# Nanobody mutations against a C4-type zinc ribbon domain-containing protein

The target was a C4-type zinc ribbon domain-containing protein from Opitutae.

Target sequence: MPDPQIQKLLILQDRDVSLQKIEQELARIPQERSSIDGKISSEQANVEAARSNLKSMELQRSELDSEVQAKEATIERFRKQQLEVKKNDEYRALTQQIEQAQSEIGTLEEQEIEVLLEIDSLTETFEADKGEIELRIKDLQRLLGVLADKESNLKASVEAAQSELSAARADIDEDSLGHYDRVRKLVKRAPYIARIESHKCGGCHLRVSNEVSRDAMNAGELHYCDQCARIVYA

Starting nanobody, numbered sequentially along the chain: QVQLQESGGGLVQAGGSLRLSCTTSGFTSSIRSISWFRQAPGEEREFVGRILASLGTTRYADSVKGRFTISRDNAKNTFYLQMNSLKTEDTAVYYCAALVRGRVPLYWGQGTQVTVSS

Predicted starting complex, target first:
């Protein structure tokens, strides 16, 4: 059973480690939020890319339609001119021009039909996919709400853990706190206080001297690992 | 708003003939062309032929040229696909589709089944 000085320092260490864990969870919240926001943005971008593609194809169809309309107007003009012409050569020339324009309209309408077929296919796929994407976005937005609640709870836990740490420090004499804080600076991670078992430091797992192992049983003073400088006790 | 309805499908022996009808309603004066397509089970939709509504010019896929003829009734609301010398490969659901003036999508009928038996 460790002496009362070591028992108080072990309580202090427990409060320190608890606060460190809560602070680490809180520090991860911004990255978790950014990850969820990125997924939402990616889903929205996918919908917008598909919408933009459909709009581009409708523009292509509209341009083809405009070309057809222009050629239809040309045919009408030529047919009116044919009613006024009496010479065979002029009539035949207009007939050839009308036939050429009709052939060009056929080619353009074939292209327009192909674009319309693609628009129909993409529209069907887009409407099916959009519904699923919207549901995924809604779930991701719900997760943002859960994350906001987690952040609020962690902030409250930090305040409580800070209060408990302050209380544990207030129960310890200044000299002991000074030694604990010095070890805390020297040692990169917990534990800062370690039990000796089988002549080994519980923190660095290296053998301590026979003197340290024996002296760690003495009440009233702090003893340190020869190797890592952690506070040690038996 | 343009509505299309195919009819005239059925079972016919190879070498036989069948005439499909595509009856149109709605903005029929806005129809620029009527096209026929067909689709066999598990296959992509295949172009069969087209008629320009106002000009009467026709065009056919190579696979049906010389055997199929598209025409229009003088009553102006019905287009026909006359299919002669039918082959088992012609078995499919046949659709008519309308290209309409403006920015509306291509309008489709519901289809009619043609089955050619050997």
């Amino acid at each position: 059973m460790p002496d009362p000085q070591i028992q108080k320092l072990l309580i202090l260490q427990d409060r320190d480690v608890s606060l460190q864990k809560i602070e680490q969870e809180l520090a991860r919240i911004p990255q978790e939020r950014s990850s969820i926001d990125g997924k939402i943005s990616s889903e929205q971008a996918n919908v917008e890319a598909a919408r933009s593609n459909l709009k581009s194809m409708e523009l292509q169809r509209s341009e083809l339609d405009s070309e057809v309309q222009a050629k239809e107007a040309t045919i009408e003009r030529f047919r009116k001119q044919q009613l006024e012409v009496k010479k065979n050569d002029e009539y035949r020339a207009l007939t050839q021009q009308i036939e050429q324009a009709q052939s060009e309209i056929g080619t353009l309408e074939e292209q327009e039909i192909e674009v319309l077929l693609e628009i129909d296919s993409l529209t069907e796929t887009f409407e099916a996919d959009k519904g699923e994407i919207e549901l995924r976005i809604k779930d991701l937005q719900r997760l943002l709400g859960v994350l906001a609640d987690k952040e609020s709870n962690l902030k409250a836990s930090v305040e409580a853990a800070q209060s408990e740490l302050s209380a544990a420090r207030a129960d310890i004499d200044e000299d002991s706190l000074g030694h604990y804080d010095r070890v805390r600076k020297l040692v990169k991670r917990a534990p800062y206080i370690a039990r000796i078992e089988s002549h080994k430091c519980g923190g660095c797992h290296l053998r301590v001297s026979n003197e340290v192992s024996r002296d760690a049983m003495n009440a009233g003073e702090l003893h340190y690992c020869d190797q890592c400088a952690r506070i040690v006790y038996a | 708003q343009v509505q299309l309805q195919e009819s005239g499908g059925g079972l016919v022996q190879a070498g036989g003939s069948l005439r499909l009808s595509c009856t149109t309603s709605g903005f029929t004066s806005s129809i620029r062309s009527i096209s026929w397509f067909r689709q066999a089970p598990g296959e992509e939709r295949e172009f069969v032929g087209r008629i320009l509504a106002s000009l009467g010019t026709t065009r056919y896929a190579d696979s049906v040229k010389g055997r199929f003829t598209i025409s229009r009734d003088n009553a102006k609301n019905t287009f026909y696909l006359q299919m002669n010398s039918l082959k088992t490969e012609d078995t499919a659901v046949y659709y008519c589709a309308a290209l309409v003036r403006g920015r509306v999508p291509l309008y489709w009928g519901q289809g009619t089944q043609v089955t050619v038996s050997s």

All structures and changes in binding described here were predicted by computer, not measured.

## Step 1: V104N

With V104N, in the binder's CDR3 loop, predicted binding was stronger. Val104 had only grazed target Leu116, whereas Asn104 made a backbone hydrogen bond to target Arg61, suggesting that the loop sat better with a polar residue here. Binder Arg32 also moved a salt bridge from target Glu112 to Glu72. This variant became the template.

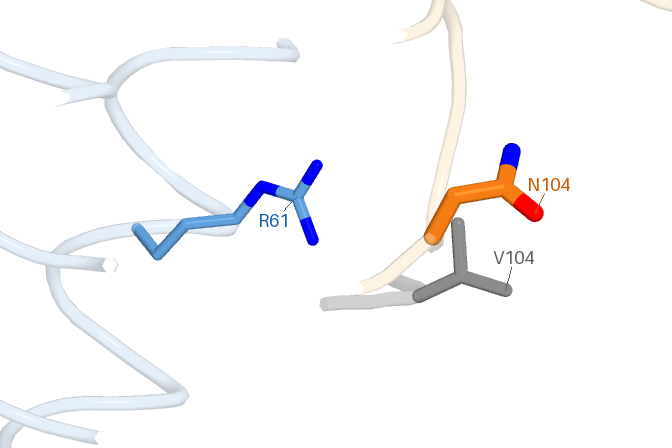
V104N beside target Arg61, with the old side chain in gray, the new one in orange and the target in blue. Here and below, any dashes link polar atoms that lie close in one sampled model; only those that persist from model to model count as bonds in the text.

## Step 2: L55Q

L55Q, in CDR2, left predicted binding about the same. Leu55 had rested against target Gln102, and Gln55 kept that contact while adding a hydrogen bond to it. The new bond may only have replaced bonds that the two amides would otherwise make with water. The template kept Leu55.

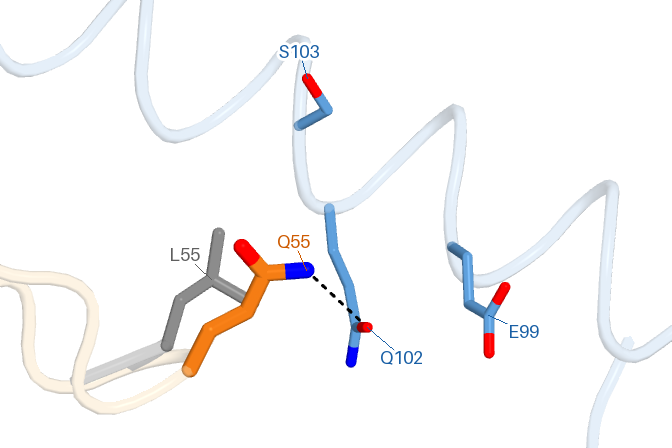
L55Q with target Glu99, Gln102 and Ser103.

## Step 3: P105K

The CDR3 variant P105K was predicted to bind more tightly. Pro105 had made no consistent contact, and Lys105 merely brushed target Leu116, so the benefit was probably indirect. Removing proline's rigid ring may have let the loop resettle. A backbone hydrogen bond from binder Arg103 to target Arg61 replaced those from binder Gly102 and Asn104. Asn104 now lay against target Glu58 and made a different hydrogen bond to Arg61. P105K joined the template.

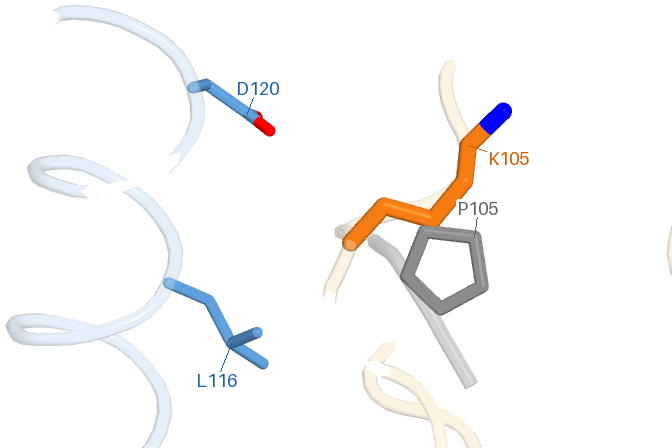
P105K with target Leu116 and Asp120.

## Step 4: R32Q

Predicted binding was weaker after R32Q, in CDR1. Arg32 had packed against target Glu109 and formed a salt bridge with it. Gln32 instead hydrogen-bonded to target Arg61, Asp65, Glu109 and Glu112. In CDR3, Val100 gained a backbone bond to Arg61 and Arg101 a salt bridge with Asp65, while Asn104 lost its bond to Arg61. The new contacts apparently could not replace a positive charge in this acidic patch, and Arg32 stayed.

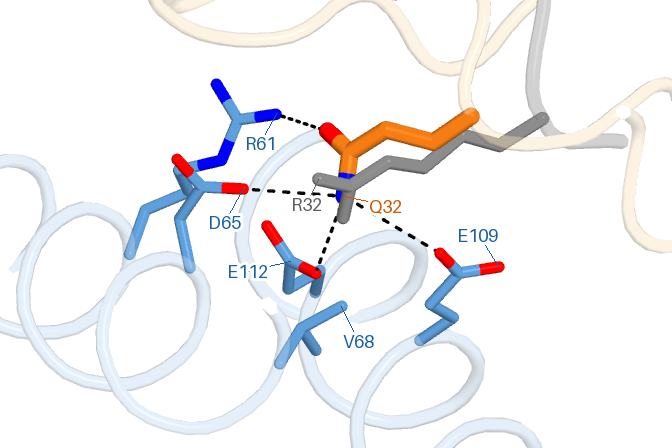
R32Q among target Arg61, Asp65, Val68, Glu109 and Glu112.

## Step 5: S33M

S33M, also in CDR1, made little difference to predicted binding. Ser33 had scarcely reached target Ile113, while the longer methionine lay across Glu109, Glu110 and Ile113. Binder Arg101 also gained a salt bridge with target Asp65. The contacts did not explain why these additions brought no benefit. The template was unchanged.

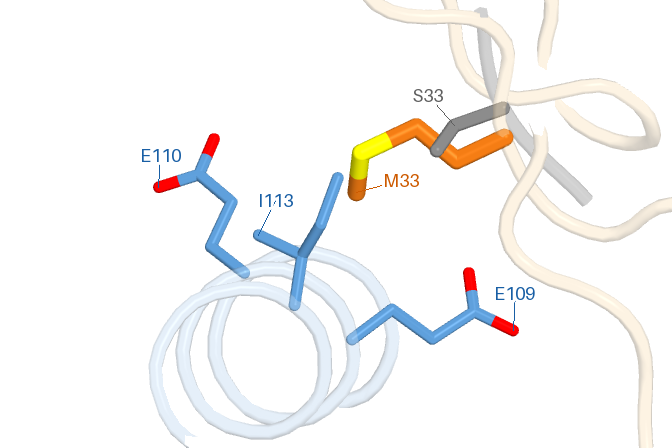
S33M with target Glu109, Glu110 and Ile113.

## Step 6: N104W

The N104W variant was predicted to bind far more weakly. The tryptophan spread over target Glu58, Arg61 and Ser62 but lacked asparagine's hydrogen bond to Arg61, and its CDR3 neighbor Arg103 lost its backbone bond to the same residue. A bulky ring probably covered these polar groups without satisfying them. Asn104 was retained.

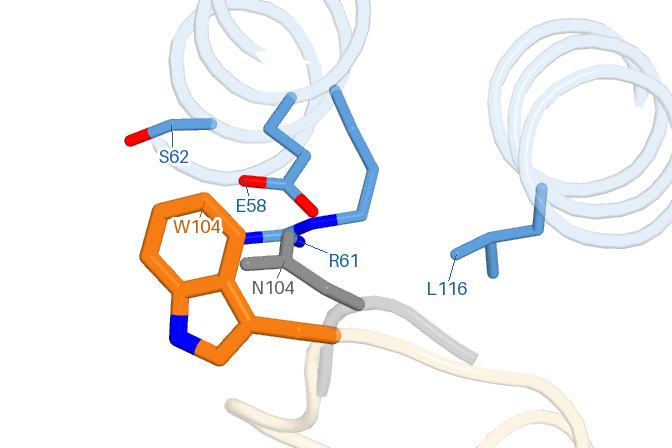
N104W with target Glu58, Arg61, Ser62 and Leu116.

## Step 7: R32H

R32H gave weaker predicted binding. His32 still sat against target Glu109, but a hydrogen bond replaced the salt bridge, and binder framework residue Phe37 lost contact with target Leu117. Histidine is shorter than arginine and mostly uncharged at neutral pH, which again suggested a need for reach and charge. The mutation was dropped.

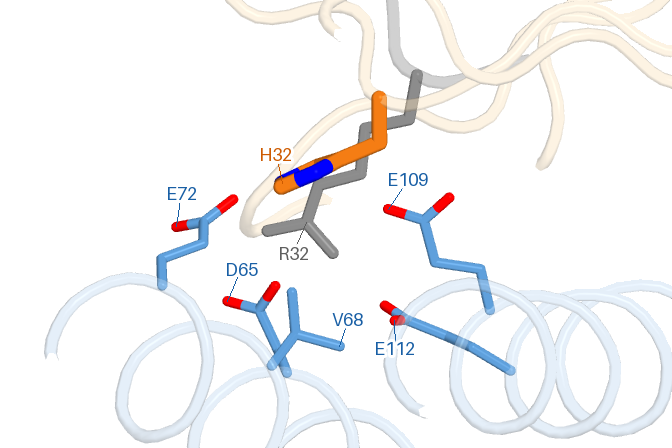
R32H among target Asp65, Val68, Glu72, Glu109 and Glu112.

## Step 8: G102P

With G102P, in CDR3, the nanobody was predicted to bind about as tightly as the template. Gly102 had skimmed target Arg61 and Asp65, and Pro102 made no lasting contact. Binder Arg103 gained packing and a salt bridge with Asp65, but binder Leu99 left target Glu112, and Asn104 lost its contacts with target Glu58 and Arg61. Gains and losses seemed to cancel, and Gly102 stayed.

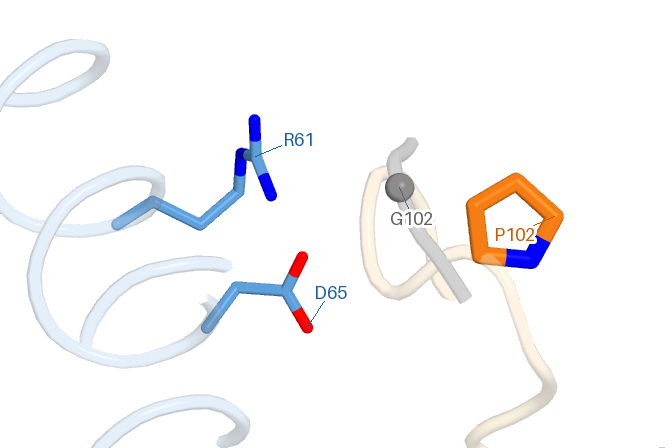
G102P with target Arg61 and Asp65.

## Step 9: R101Y

The CDR3 mutation R101Y made predicted binding weaker. Arg101 had formed a salt bridge with target Glu72, whereas Tyr101 leaned on target Gln69 and hydrogen-bonded to it. On so acidic a surface, the charge pair was probably worth more than these neutral contacts. The template kept Arg101.

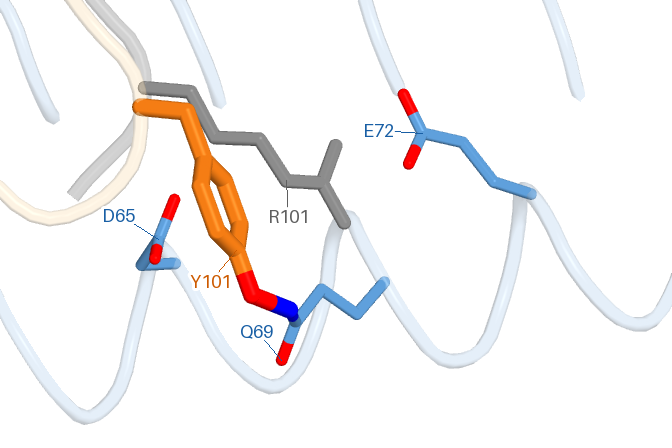
R101Y with target Asp65, Gln69 and Glu72.

## Step 10: R32Y

Predicted binding was much weaker with R32Y. Tyr32 pressed against target Val68 and Glu109 with neither a salt bridge nor a hydrogen bond. Glutamine and histidine had at least offered Glu109 a polar partner, which may explain why they cost less. Arg32 remained.

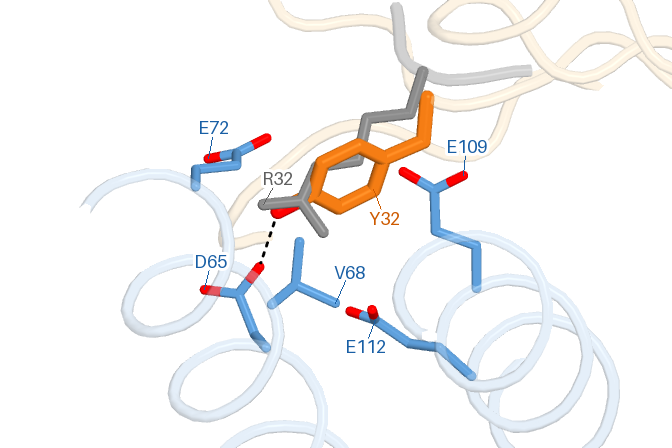
R32Y among target Asp65, Val68, Glu72, Glu109 and Glu112.

## Step 11: L106A

A nanobody carrying L106A, in CDR3, was predicted to bind much more weakly. Leu106 had nestled against target Leu116 and Leu117. The variant could not be placed reliably on the target, so its contacts were unknown, but alanine was presumably too small to cover this hydrophobic patch. Leu106 was kept.

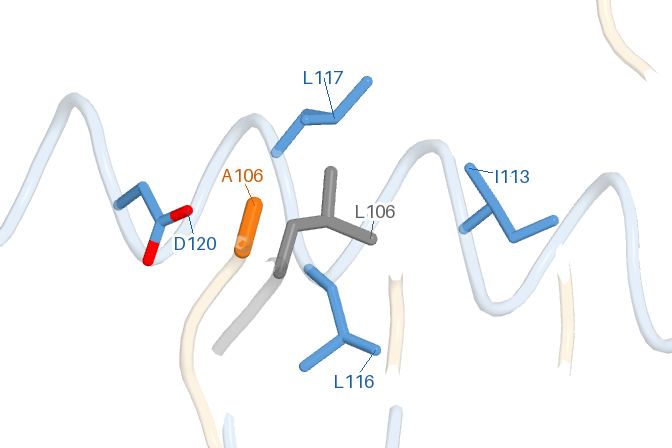
L106A with target Ile113, Leu116, Leu117 and Asp120.

## Step 12: L106P

L106P led to weaker predicted binding. Pro106 still touched target Leu117 but exchanged Leu116 for Asp120. Binder Leu99 shifted from target Glu109 and Glu112 to Leu116, and binder Leu55 left target Gln102. New salt bridges joined binder Arg59 to target Glu114 and binder Lys105 to Asp120. Proline seemed to preserve only part of leucine's hydrophobic fit, and the template was unchanged.

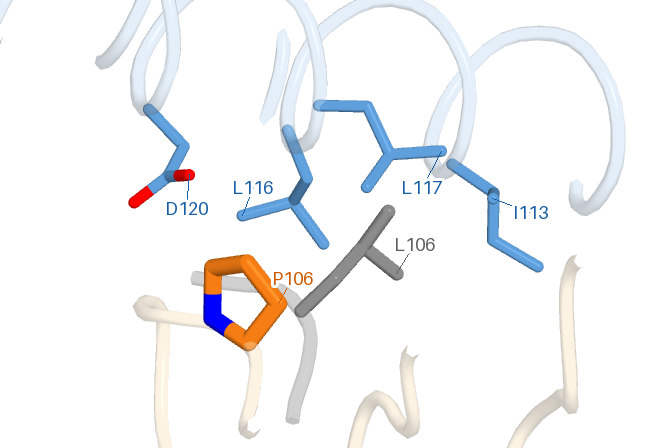
L106P with target Ile113, Leu116, Leu117 and Asp120.

## Step 13: N104L

After N104L, the design was predicted to bind more weakly. Leu104 rested on target Arg61 without asparagine's hydrogen bond or its contact with target Glu58. Since leucine resembles asparagine in shape, polarity was the likely difference, consistent with the poorer results for valine and tryptophan. Asn104 stayed.

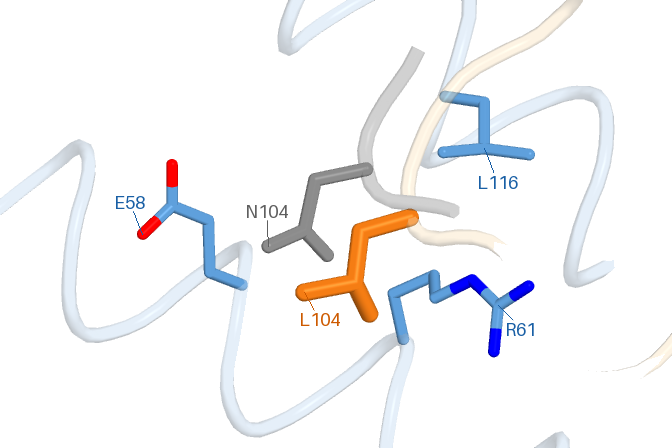
N104L with target Glu58, Arg61 and Leu116.

## Step 14: L52H

L52H, in CDR2, gave stronger predicted binding. Leu52 had only brushed target Gly106 and Glu109. His52 hydrogen-bonded to target Glu72 and Glu109 and lay against Glu72, so a polar ring probably suited these carboxylates better.

Other contacts shifted too. Binder Arg50 lost its salt bridge with target Glu110 but gained packing against Glu109 and a hydrogen bond to the backbone of Gly106. Binder Leu55 moved from target Gln102 to Ile75, and binder Arg32 lost its salt bridge with Glu109. L52H entered the template.

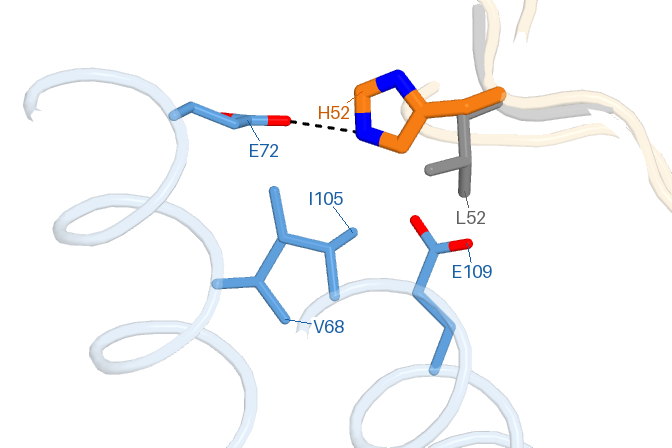
L52H, with the old binder overlaid on the new pose, among target Val68, Glu72, Ile105 and Glu109.

## Step 15: L106E

With L106E, predicted binding was far weaker. In the current template, Leu106 covered target Ile113, Leu116 and Leu117, whereas Glu106 kept only Ile113. Binder Arg59 lost hydrogen bonds to target Ser103 and Thr107, and binder Arg50 its packing against target Glu109, although binder Arg32 and Arg101 gained contacts with target Asp65 and Glu72, respectively. A charge was probably costly on this nonpolar patch, and the mutation was dropped.

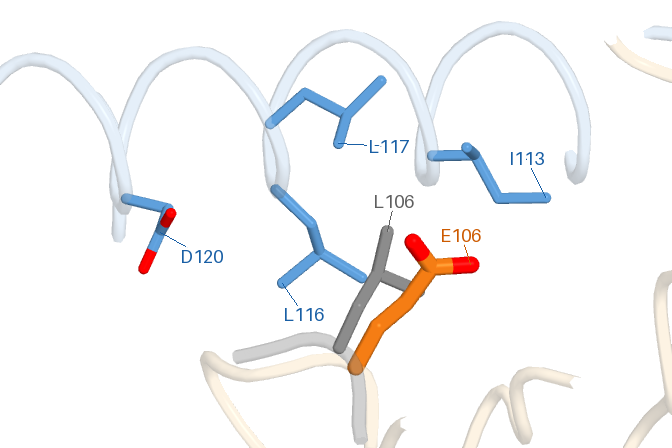
L106E with target Ile113, Leu116, Leu117 and Asp120.

## The final design and what the target wants

The best design carried V104N+P105K+L52H. It was predicted to bind far more tightly than the start, with moderate confidence in the modelled interface.

Final sequence: QVQLQESGGGLVQAGGSLRLSCTTSGFTSSIRSISWFRQAPGEEREFVGRIHASLGTTRYADSVKGRFTISRDNAKNTFYLQMNSLKTEDTAVYYCAALVRGRNKLYWGQGTQVTVSS

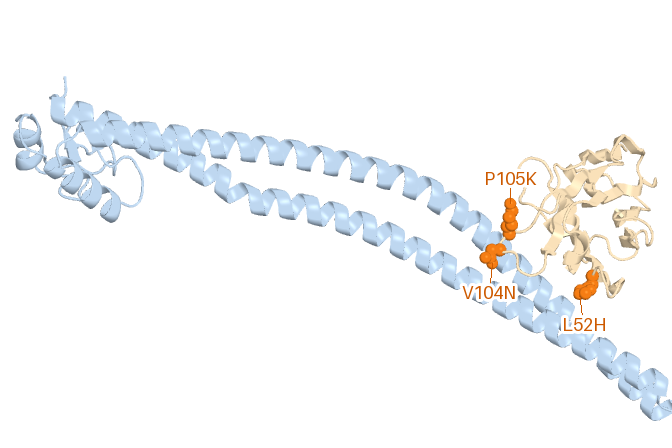
The final complex, with the target in pale blue, the binder in pale orange and the side chains of V104N+P105K+L52H as orange spheres.

Across the acidic part of this helical site, the predictions favored positive charges and hydrogen-bond donors. In the final design, binder Arg32 paired with target Asp65 and Glu72, binder Arg50 with Glu109 and binder Arg59 with Glu110, while binder His52 bridged Glu72 and Glu109. Arginine also outperformed tyrosine at binder position 101.

Near target Glu58 and Arg61, they favored a compact polar residue, binder Asn104, followed by lysine rather than proline. The hydrophobic patch of target Ile113, Leu116 and Leu117 called for a sizeable nonpolar side chain, binder Leu106, supported by Leu99 and Trp108. The roles of binder Arg50, Arg59, Leu99 and Trp108 rested on modelled contacts alone, since none was mutated.

The predictions argued against neutralizing binder positions 32 or 101, putting a hydrophobic residue at 104, or making 106 smaller or acidic. Extra contacts at 33 and 55 brought no clear gain, which suggested that matching the chemistry of each patch mattered more than touching more of the target.